A nanobody against a Thermomonospora Lrp/AsnC regulator

The target is a leucine-responsive transcriptional regulator of the Lrp/AsnC family from Thermomonospora, or possibly one domain of it. Its site combines helix, strand and loop segments, with hydrophobic side chains lying among several arginines.

Target sequence: MRAQIAVVDPAAAGRPLTMIVTVEIDRRGPQDPAALDRWLAAEPAVQQAWQVAGDADYTLVATARDAAGYRAFLRRLVAENPAVVRCRSGMVLETVKRGLAVPVEDD

Starting nanobody (VHH) sequence: QVKLQESGGGLVQPGGSLRLSCASSVPNFELPTMGWYRQAPGKQRELVAGITIGKTPYYADSVKGRFTISRDDAKNTVFLQMNSLTTEDTAVYYCNALRLEGFDIYQYWGQGTQVTVSS

The predicted pose of the binder on its target:
């Protein structure tokens, strides 16, 4: 067991907007490859972040108070991380399932 | 596709001035945020100045009071006026622009123009 955490409804915390974000980067520049990882790990708006295989390089779950707040987050993300080429966003309309549980096999 | 072309770089003595220009291949109104970054040898690319439509221009602390960013949207151009240059300002300067379409954001870069401040 790595942690025990409370699972909070983002809307009840004043952040009703949930966005699924894909991030594409230019890996060929001279930028520190770990800088984006550290930025994402420290950013409160980013709830979850993964490096992924495929057309995108990262997938994020981000929360925001409203559309203006989310757009400000996107501008900060790209301004502070020059390697980022593009972010695409999917707005969450309905939460079908949200959790961290992993099935555990019986012995 | 957005193309950005810088010009105005060169060699200048300390205390001198240069004016960088960046021409956009699309109307500036499609690029609400434009700016300048720079990269010195062995360093990371860093923000120098930015300007967003309807907002006050912003600057890195190291250039405040010496550099001025402006945009001429009729000519699809953004400028960086650089005054009181020092050797610490030597870098490749890159034009930058952001396109925001709904909740998608795209970042574009020019090829860069060399600025060398040398006595």
């Amino acid at each position: 067991m790595r942690a025990q955490i409370a699972v909070v409804d983002p809307a009840a915390a004043g952040r009703p907007l949930t966005m699924i974000v894909t991030v594409e980067i230019d890996r060929r520049g001279p930028q520190d490859p770990a800088a984006l990882d550290r930025w994402l790990a420290a950013e409160p708006a980013v709830q979850q972040a993964w490096q992924v295989a495929g057309d995108a390089d990262y997938t994020l779950v981000a929360t925001a108070r409203d559309a203006a707040g989310y757009r400000a987050f996107l501008r900060r993300l790209v301004a502070e991380n020059p390697a980022v080429v593009r972010c695409r966003s999917g707005m969450v309309l309905e939460t079908v399932k949200r959790g961290l549980a992993v099935p555990v096999e019986d012995d | 596709q957005v193309k950005l072309q810088e010009s105005g770089g060169g060699l200048v003595q300390p205390g001198g001035s240069l004016r960088l220009s960046c021409a956009s291949s699309v109307p500036n109104f499609e690029l609400p945020t434009m700016g300048w970054y720079r990269q010195a040898p062995g360093k990371q690319r860093e923000l120098v100045a930015g300007i967003t439509i309807g907002k006050t221009p912003y600057y890195a602390d190291s250039v405040k009071g010496r550099f001025t960013i402006s945009r001429d949207d009729a000519k699809n151009t953004v400028f960086l006026q650089m005054n009181s240059l020092t050797t610490e300002d030597t870098a490749v300067y890159y034009c930058n622009a952001l396109r925001l379409e709904g909740f998608d954001i795209y970042q574009y870069w020019g090829q860069g123009t060399q600025v060398t401040v040398s006595s």

All structures and changes in binding come from a computational assessment of predicted interfaces, not from measurement. Residues are numbered sequentially along each chain, without an antibody numbering scheme. Mutations are always in the binder, and each round starts from the best design so far, called the parent.

Round 1. F103D/I105S alters two CDR3 residues: F103 lies against target M19, A67, Y70, R71 and M91, and I105 against L74, R75, V78 and C87. When the pair is introduced into the parent, predicted binding declines sharply. No reliable binding mode emerges, probably because small polar groups cannot cover this largely nonpolar surface.

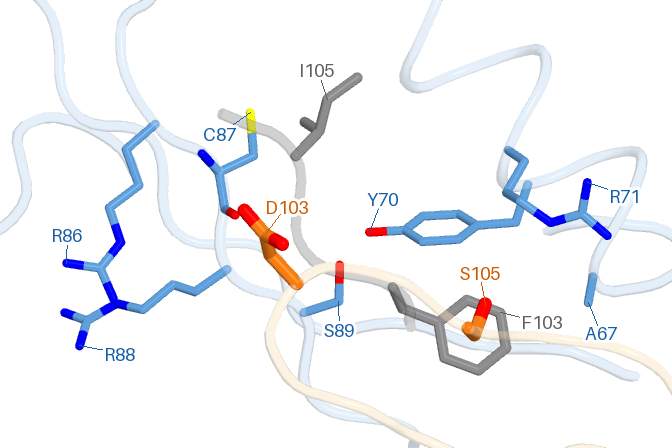
F103D/I105S near target Y70, R71 and C87, with old side chains in gray, new ones in orange and target residues in blue. Each close-up shows one of several predicted models, with close polar atoms joined by dashes; some don't hold up in repeat predictions, and the text doesn't count them.

Round 2. L98Y/D104Q replaces a leucine touching target V78 and an aspartate that meets R88 and hydrogen-bonds to the S89 backbone. The variant loses much of its predicted affinity. Q104 keeps the aspartate's contacts and Y98 adds target V84 and V85, but the binder shifts and loses framework hydrogen bonds to target A79 and D32. The bulky tyrosine may force this move, though neither mutation is tested alone.

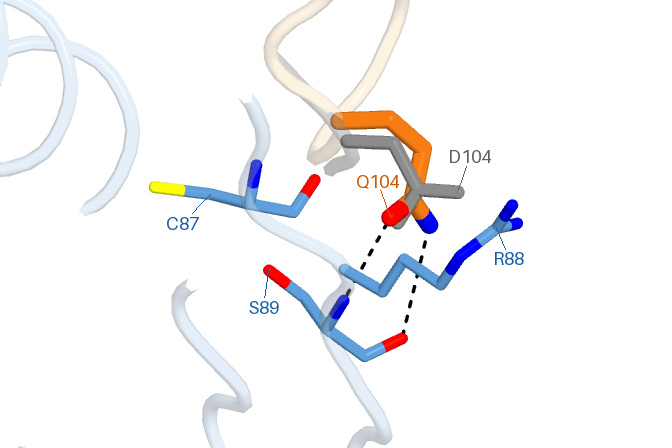
D104Q beside target C87, R88 and S89.

Round 3. F103Q/Y106K exchanges the ring lodged among target M19, Y70 and M91, along with a tyrosine resting on target R86. Here, modelled binding gets worse. Q103 keeps the backbone bond to target S89 but packs only against M19, K106 finds no lasting partner, and the binder moves. Lost aromatic packing is the likely cost.

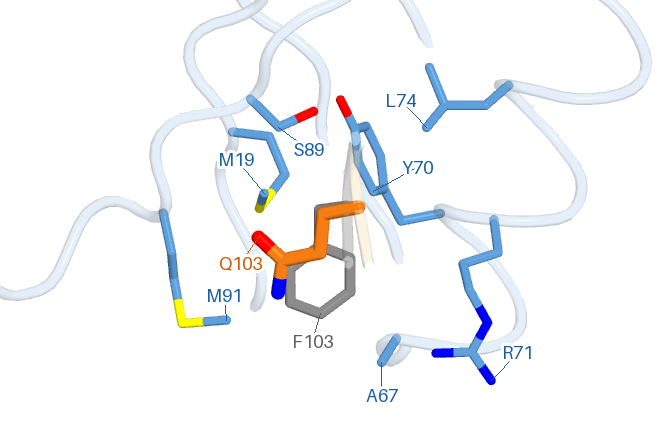
F103Q among target M19, Y70, R71 and M91.

Round 4. G102I/F103D changes the same phenylalanine and the preceding glycine, whose backbone hydrogen-bonds to target R71. In predicted binding, this is a long step backward from the parent. The variant cannot be placed with confidence. Burying a charge is probably costly, and a branched residue may also strain the loop.

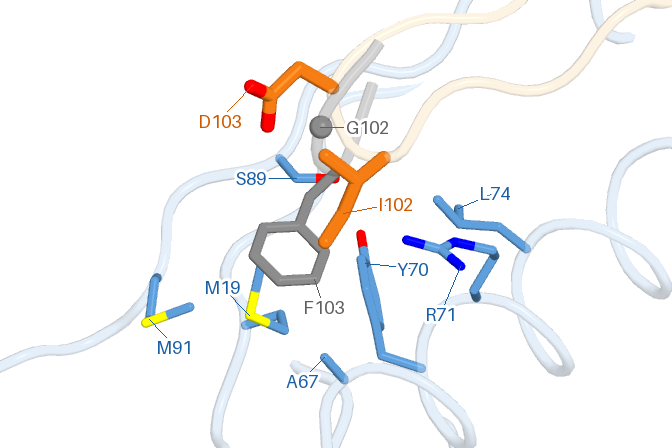
G102I/F103D with target M19, Y70, R71 and S89.

Round 5. Q107E alters a CDR3 glutamine that touches target V78, hydrogen-bonds to the V84 backbone and pairs its own backbone with V85. When it enters the parent, computed binding declines steeply, and no dependable complex results. Glutamate cannot donate a side-chain hydrogen bond as glutamine does, which may matter in this parent's orientation.

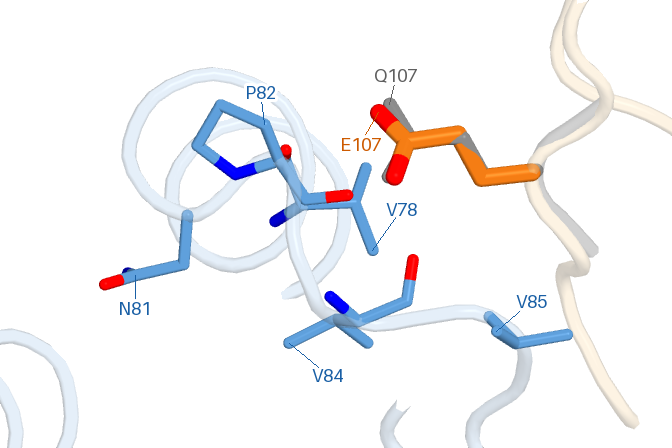
Q107E, laid onto the earlier design's pose, near target V78, V84 and V85.

Round 6. L100R/I105T replaces a CDR3 leucine lying along target R71 and the isoleucine that contacts L74, R75, V78 and C87. The variant suffers a large loss of predicted affinity, and its placement is uncertain. Repulsion from the target's arginines and poorer hydrophobic packing are both plausible causes.

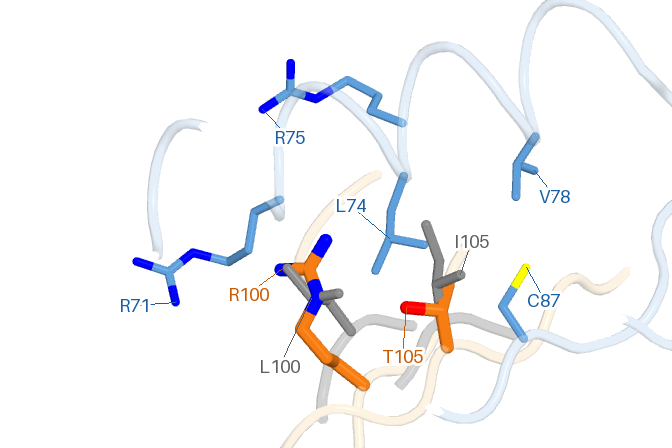
L100R/I105T with target R71, L74, R75 and V78.

Round 7. I105V/Q107E shortens the side chain reaching target L74 and R75 and removes the amide bonded to V84. With this pair, modelled binding gets worse. The binder shifts, V105 retains target V78 and C87 but loses L74 and R75, and E107 merely rests against V85. The lost packing and hydrogen bonds apparently outweigh new contacts elsewhere.

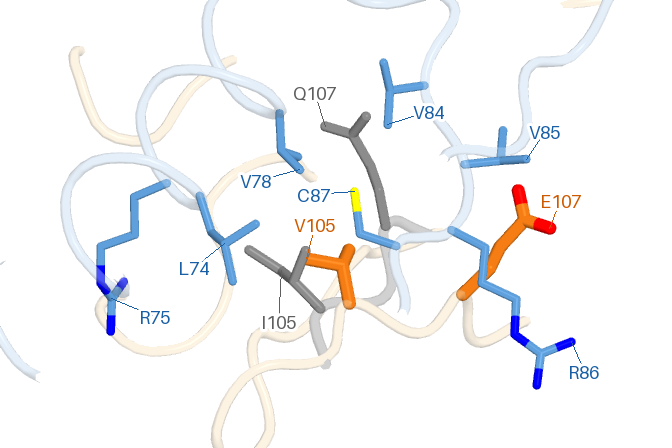
I105V/Q107E near target L74, V78, V85 and C87.

Round 8. P32L/L98R changes a CDR1 proline with no lasting target contact and the CDR3 leucine on target V78. In terms of predicted binding, it improves on the parent and is carried forward. R98 spans target V78 and A79, and binder L100 gains target R75, while L32 still has no steady partner. Arginine's longer reach may help, but the credit cannot be divided between the mutations.

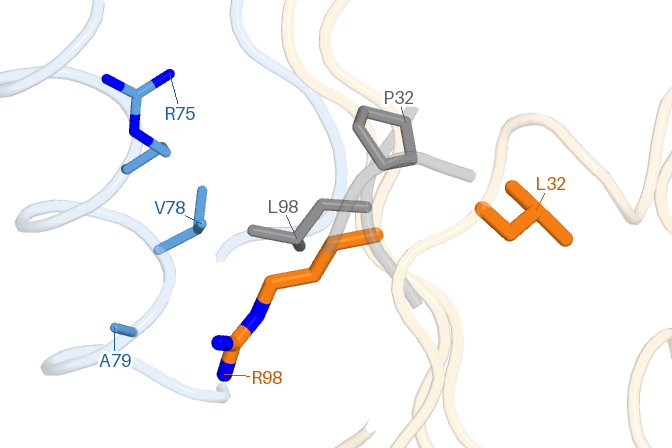
P32L/L98R with target R75, V78 and A79.

Round 9. L100E/F103I replaces the leucine now against target R71 and R75 and the ring among M19, Y70 and M91. When both are introduced, predicted binding declines. E100 forms salt bridges with both arginines, but I103 contacts only target S89. The new charge pairs seem unable to repay the lost packing.

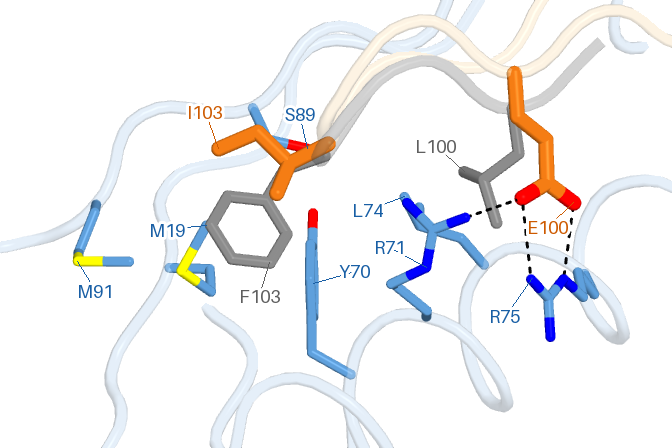
L100E/F103I near target M19, Y70, R71 and R75.

Round 10. I105T alone changes the residue that sits on target L74, R75 and V78 and pairs its backbone with C87. The variant loses a great deal of computed affinity. T105 keeps that pairing and adds hydrogen bonds along the target strand, but leaves the helix as the binder shifts. This suggests that polar bonds are a poor substitute for nonpolar contact here.

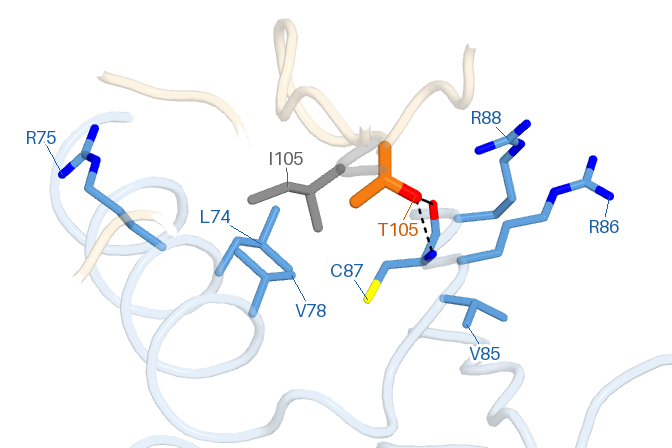
I105T among target L74, R75, V78 and C87.

Round 11. Q107E returns in the parent carrying P32L/L98R, where the glutamine bonds to the backbones of target V78, V84 and V85. This time predicted binding gets better, and the mutation is kept. E107 forms a salt bridge with target R86 and touches V85. The binder resettles, bringing its L32 onto target R75 and V78 and drawing its I105 away from L74 and R75. The contrast with round 5 suggests that P32L/L98R permits an orientation in which the charge is useful.

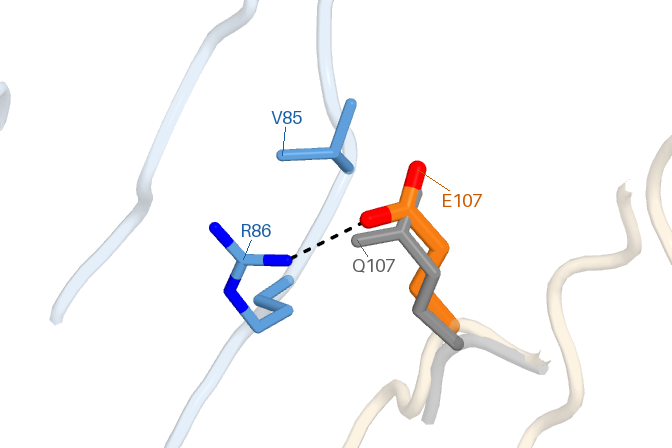
Q107E beside target V85 and R86, with the old binder laid onto the new pose.

Round 12. I105V trims a residue now touching target V78, R86 and C87. For predicted binding, it is neither a clear gain nor a loss, and the parent stays. V105 gives up R86 but retains V78, C87 and the backbone bonds. The extra carbon of isoleucine appears dispensable in this orientation.

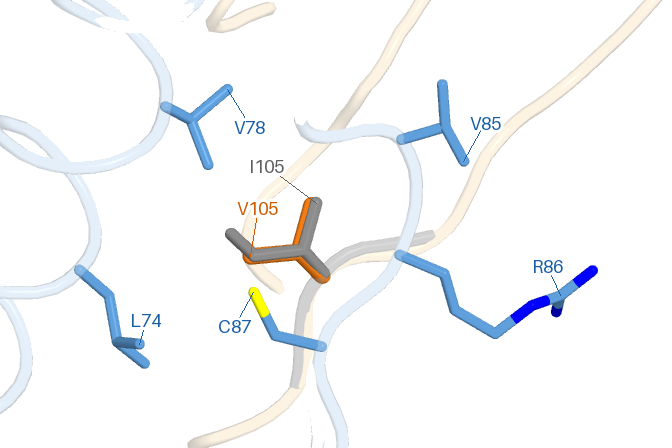
I105V near target V78, R86 and C87.

Round 13. T33V/Y106N alters a CDR1 threonine grazing target V78 and the tyrosine now lying against target R88. When the pair is introduced, modelled binding improves, giving a new parent. N106 hydrogen-bonds to R88, while V33 still only brushes V78. The new bond is a plausible reason, although a contribution from valine cannot be excluded.

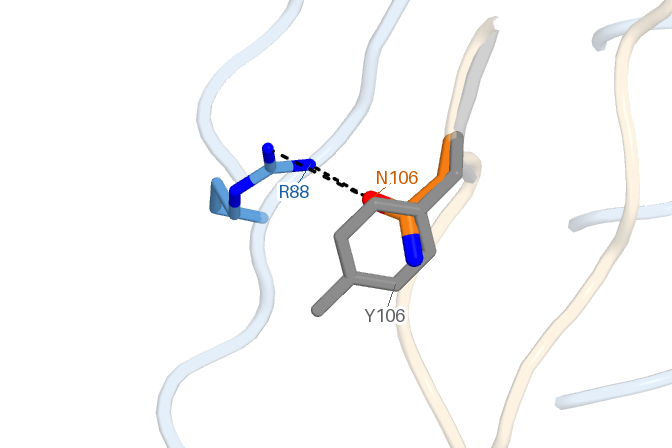
Y106N beside target R88.

Round 14. R98H/I105V replaces the arginine, now bonded to the target backbone at P82 and V84 and packed against V84 and V85, and trims the isoleucine on V78, R86 and C87. The variant loses predicted affinity heavily. H98 touches target V78 and V85 but makes neither hydrogen bond, and V105 behaves as in round 12. Since I105V was about neutral there, losing the arginine is the likelier cause.

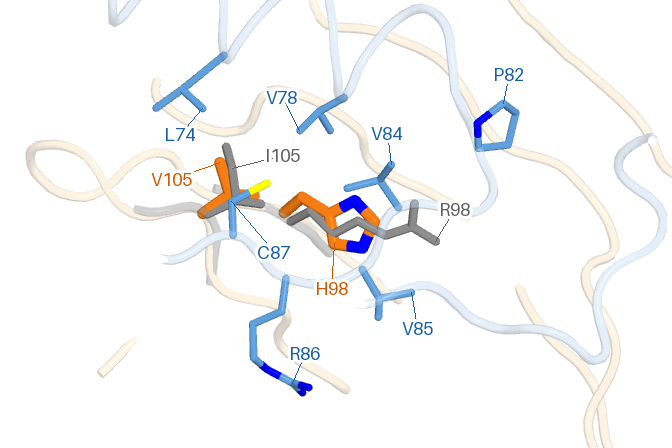
R98H/I105V with target V78, P82, V84 and C87.

Round 15. L32E/L100K puts charges in place of two leucines on the target helix, the first touching R75 and V78, the second R71, L74 and R75. In this case, computed binding gets much worse. E32 forms a salt bridge with R75 but loses V78. K100 bonds to the R71 backbone yet brings its positive charge near both arginines, and binder E107 loses its bridge to target R86. Repulsion and reduced hydrophobic cover probably both contribute.

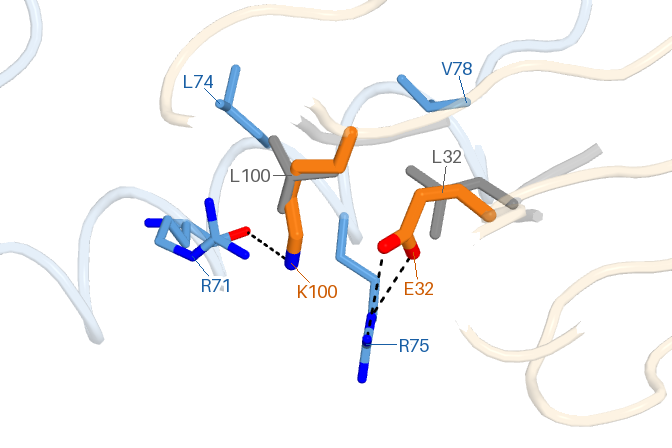
L32E/L100K near target R71, L74, R75 and V78.

Round 16. R98L/L100D removes the arginine bonded to target P82 and V84 and the leucine covering R71, L74 and R75. In predicted binding, it is a major step back from the parent. No trustworthy complex is available to explain why, but leucine cannot supply arginine's hydrogen bonds and aspartate offers little nonpolar surface.

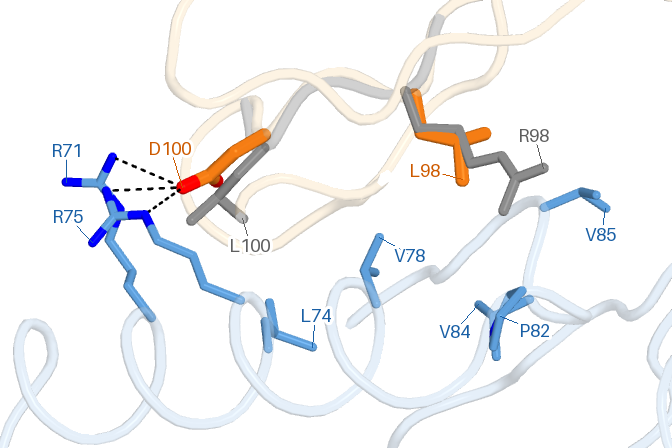
R98L/L100D with target R71, R75, P82 and V84.

Round 17. N106D/E107I changes the asparagine bonded to target R88 and the glutamate paired with R86. When these enter the parent, predicted binding declines sharply. D106 forms salt bridges with both arginines, and I107 packs against target V78 and V85. These favorable-looking contacts do not explain the result; the cost may lie elsewhere, as binder L32 leaves the helix and binder R45 loses its bond to target R28.

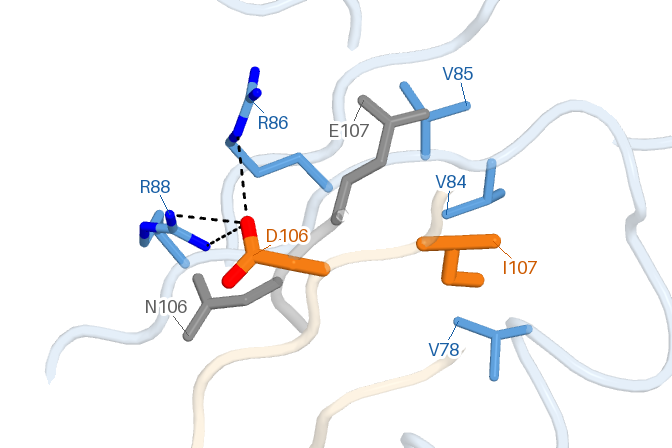
N106D/E107I near target V78, V85, R86 and R88.

The best design is that of round 13, which carries P32L/T33V/L98R/Y106N/Q107E. It is predicted to bind far better than the starting nanobody, with a confidently modelled interface.

Final sequence: QVKLQESGGGLVQPGGSLRLSCASSVPNFELLVMGWYRQAPGKQRELVAGITIGKTPYYADSVKGRFTISRDDAKNTVFLQMNSLTTEDTAVYYCNARRLEGFDINEYWGQGTQVTVSS

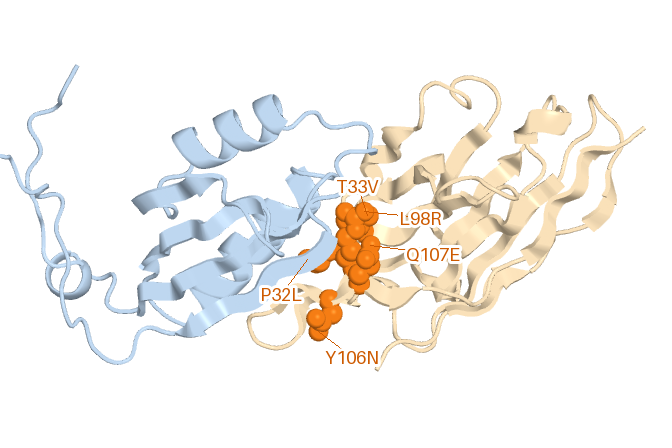
The final complex, with the target in pale blue, the binder in pale orange and side chains that differ from the start as orange spheres.

For this target, the predictions favor a binder whose CDR3 lays hydrophobic side chains against the helix and polar ones along the neighboring strand. Binder F103 covers the patch around target M19, Y70 and M91, while L100 and the CDR1 residue L32 cover the helix from target R71 to V78. Binder position 105 pairs its backbone with target C87 and favors isoleucine, with valine tolerated in the later orientation. The evidence for F103, L100 and L32 comes only from paired mutations.

On the polar side, the favored binder residues are R98, bonding to the target backbone at P82 and V84, N106 (introduced with V33), bonding to target R88, and E107, pairing with target R86. The glutamate helps only once P32L/L98R is present. The predictions argue against giving up the ring at 103, making 105 polar, removing R98 from this arrangement or placing charges at 32 and 100. Although the site is rich in arginine, they do not favor salt bridges gained by replacing these hydrophobic anchors.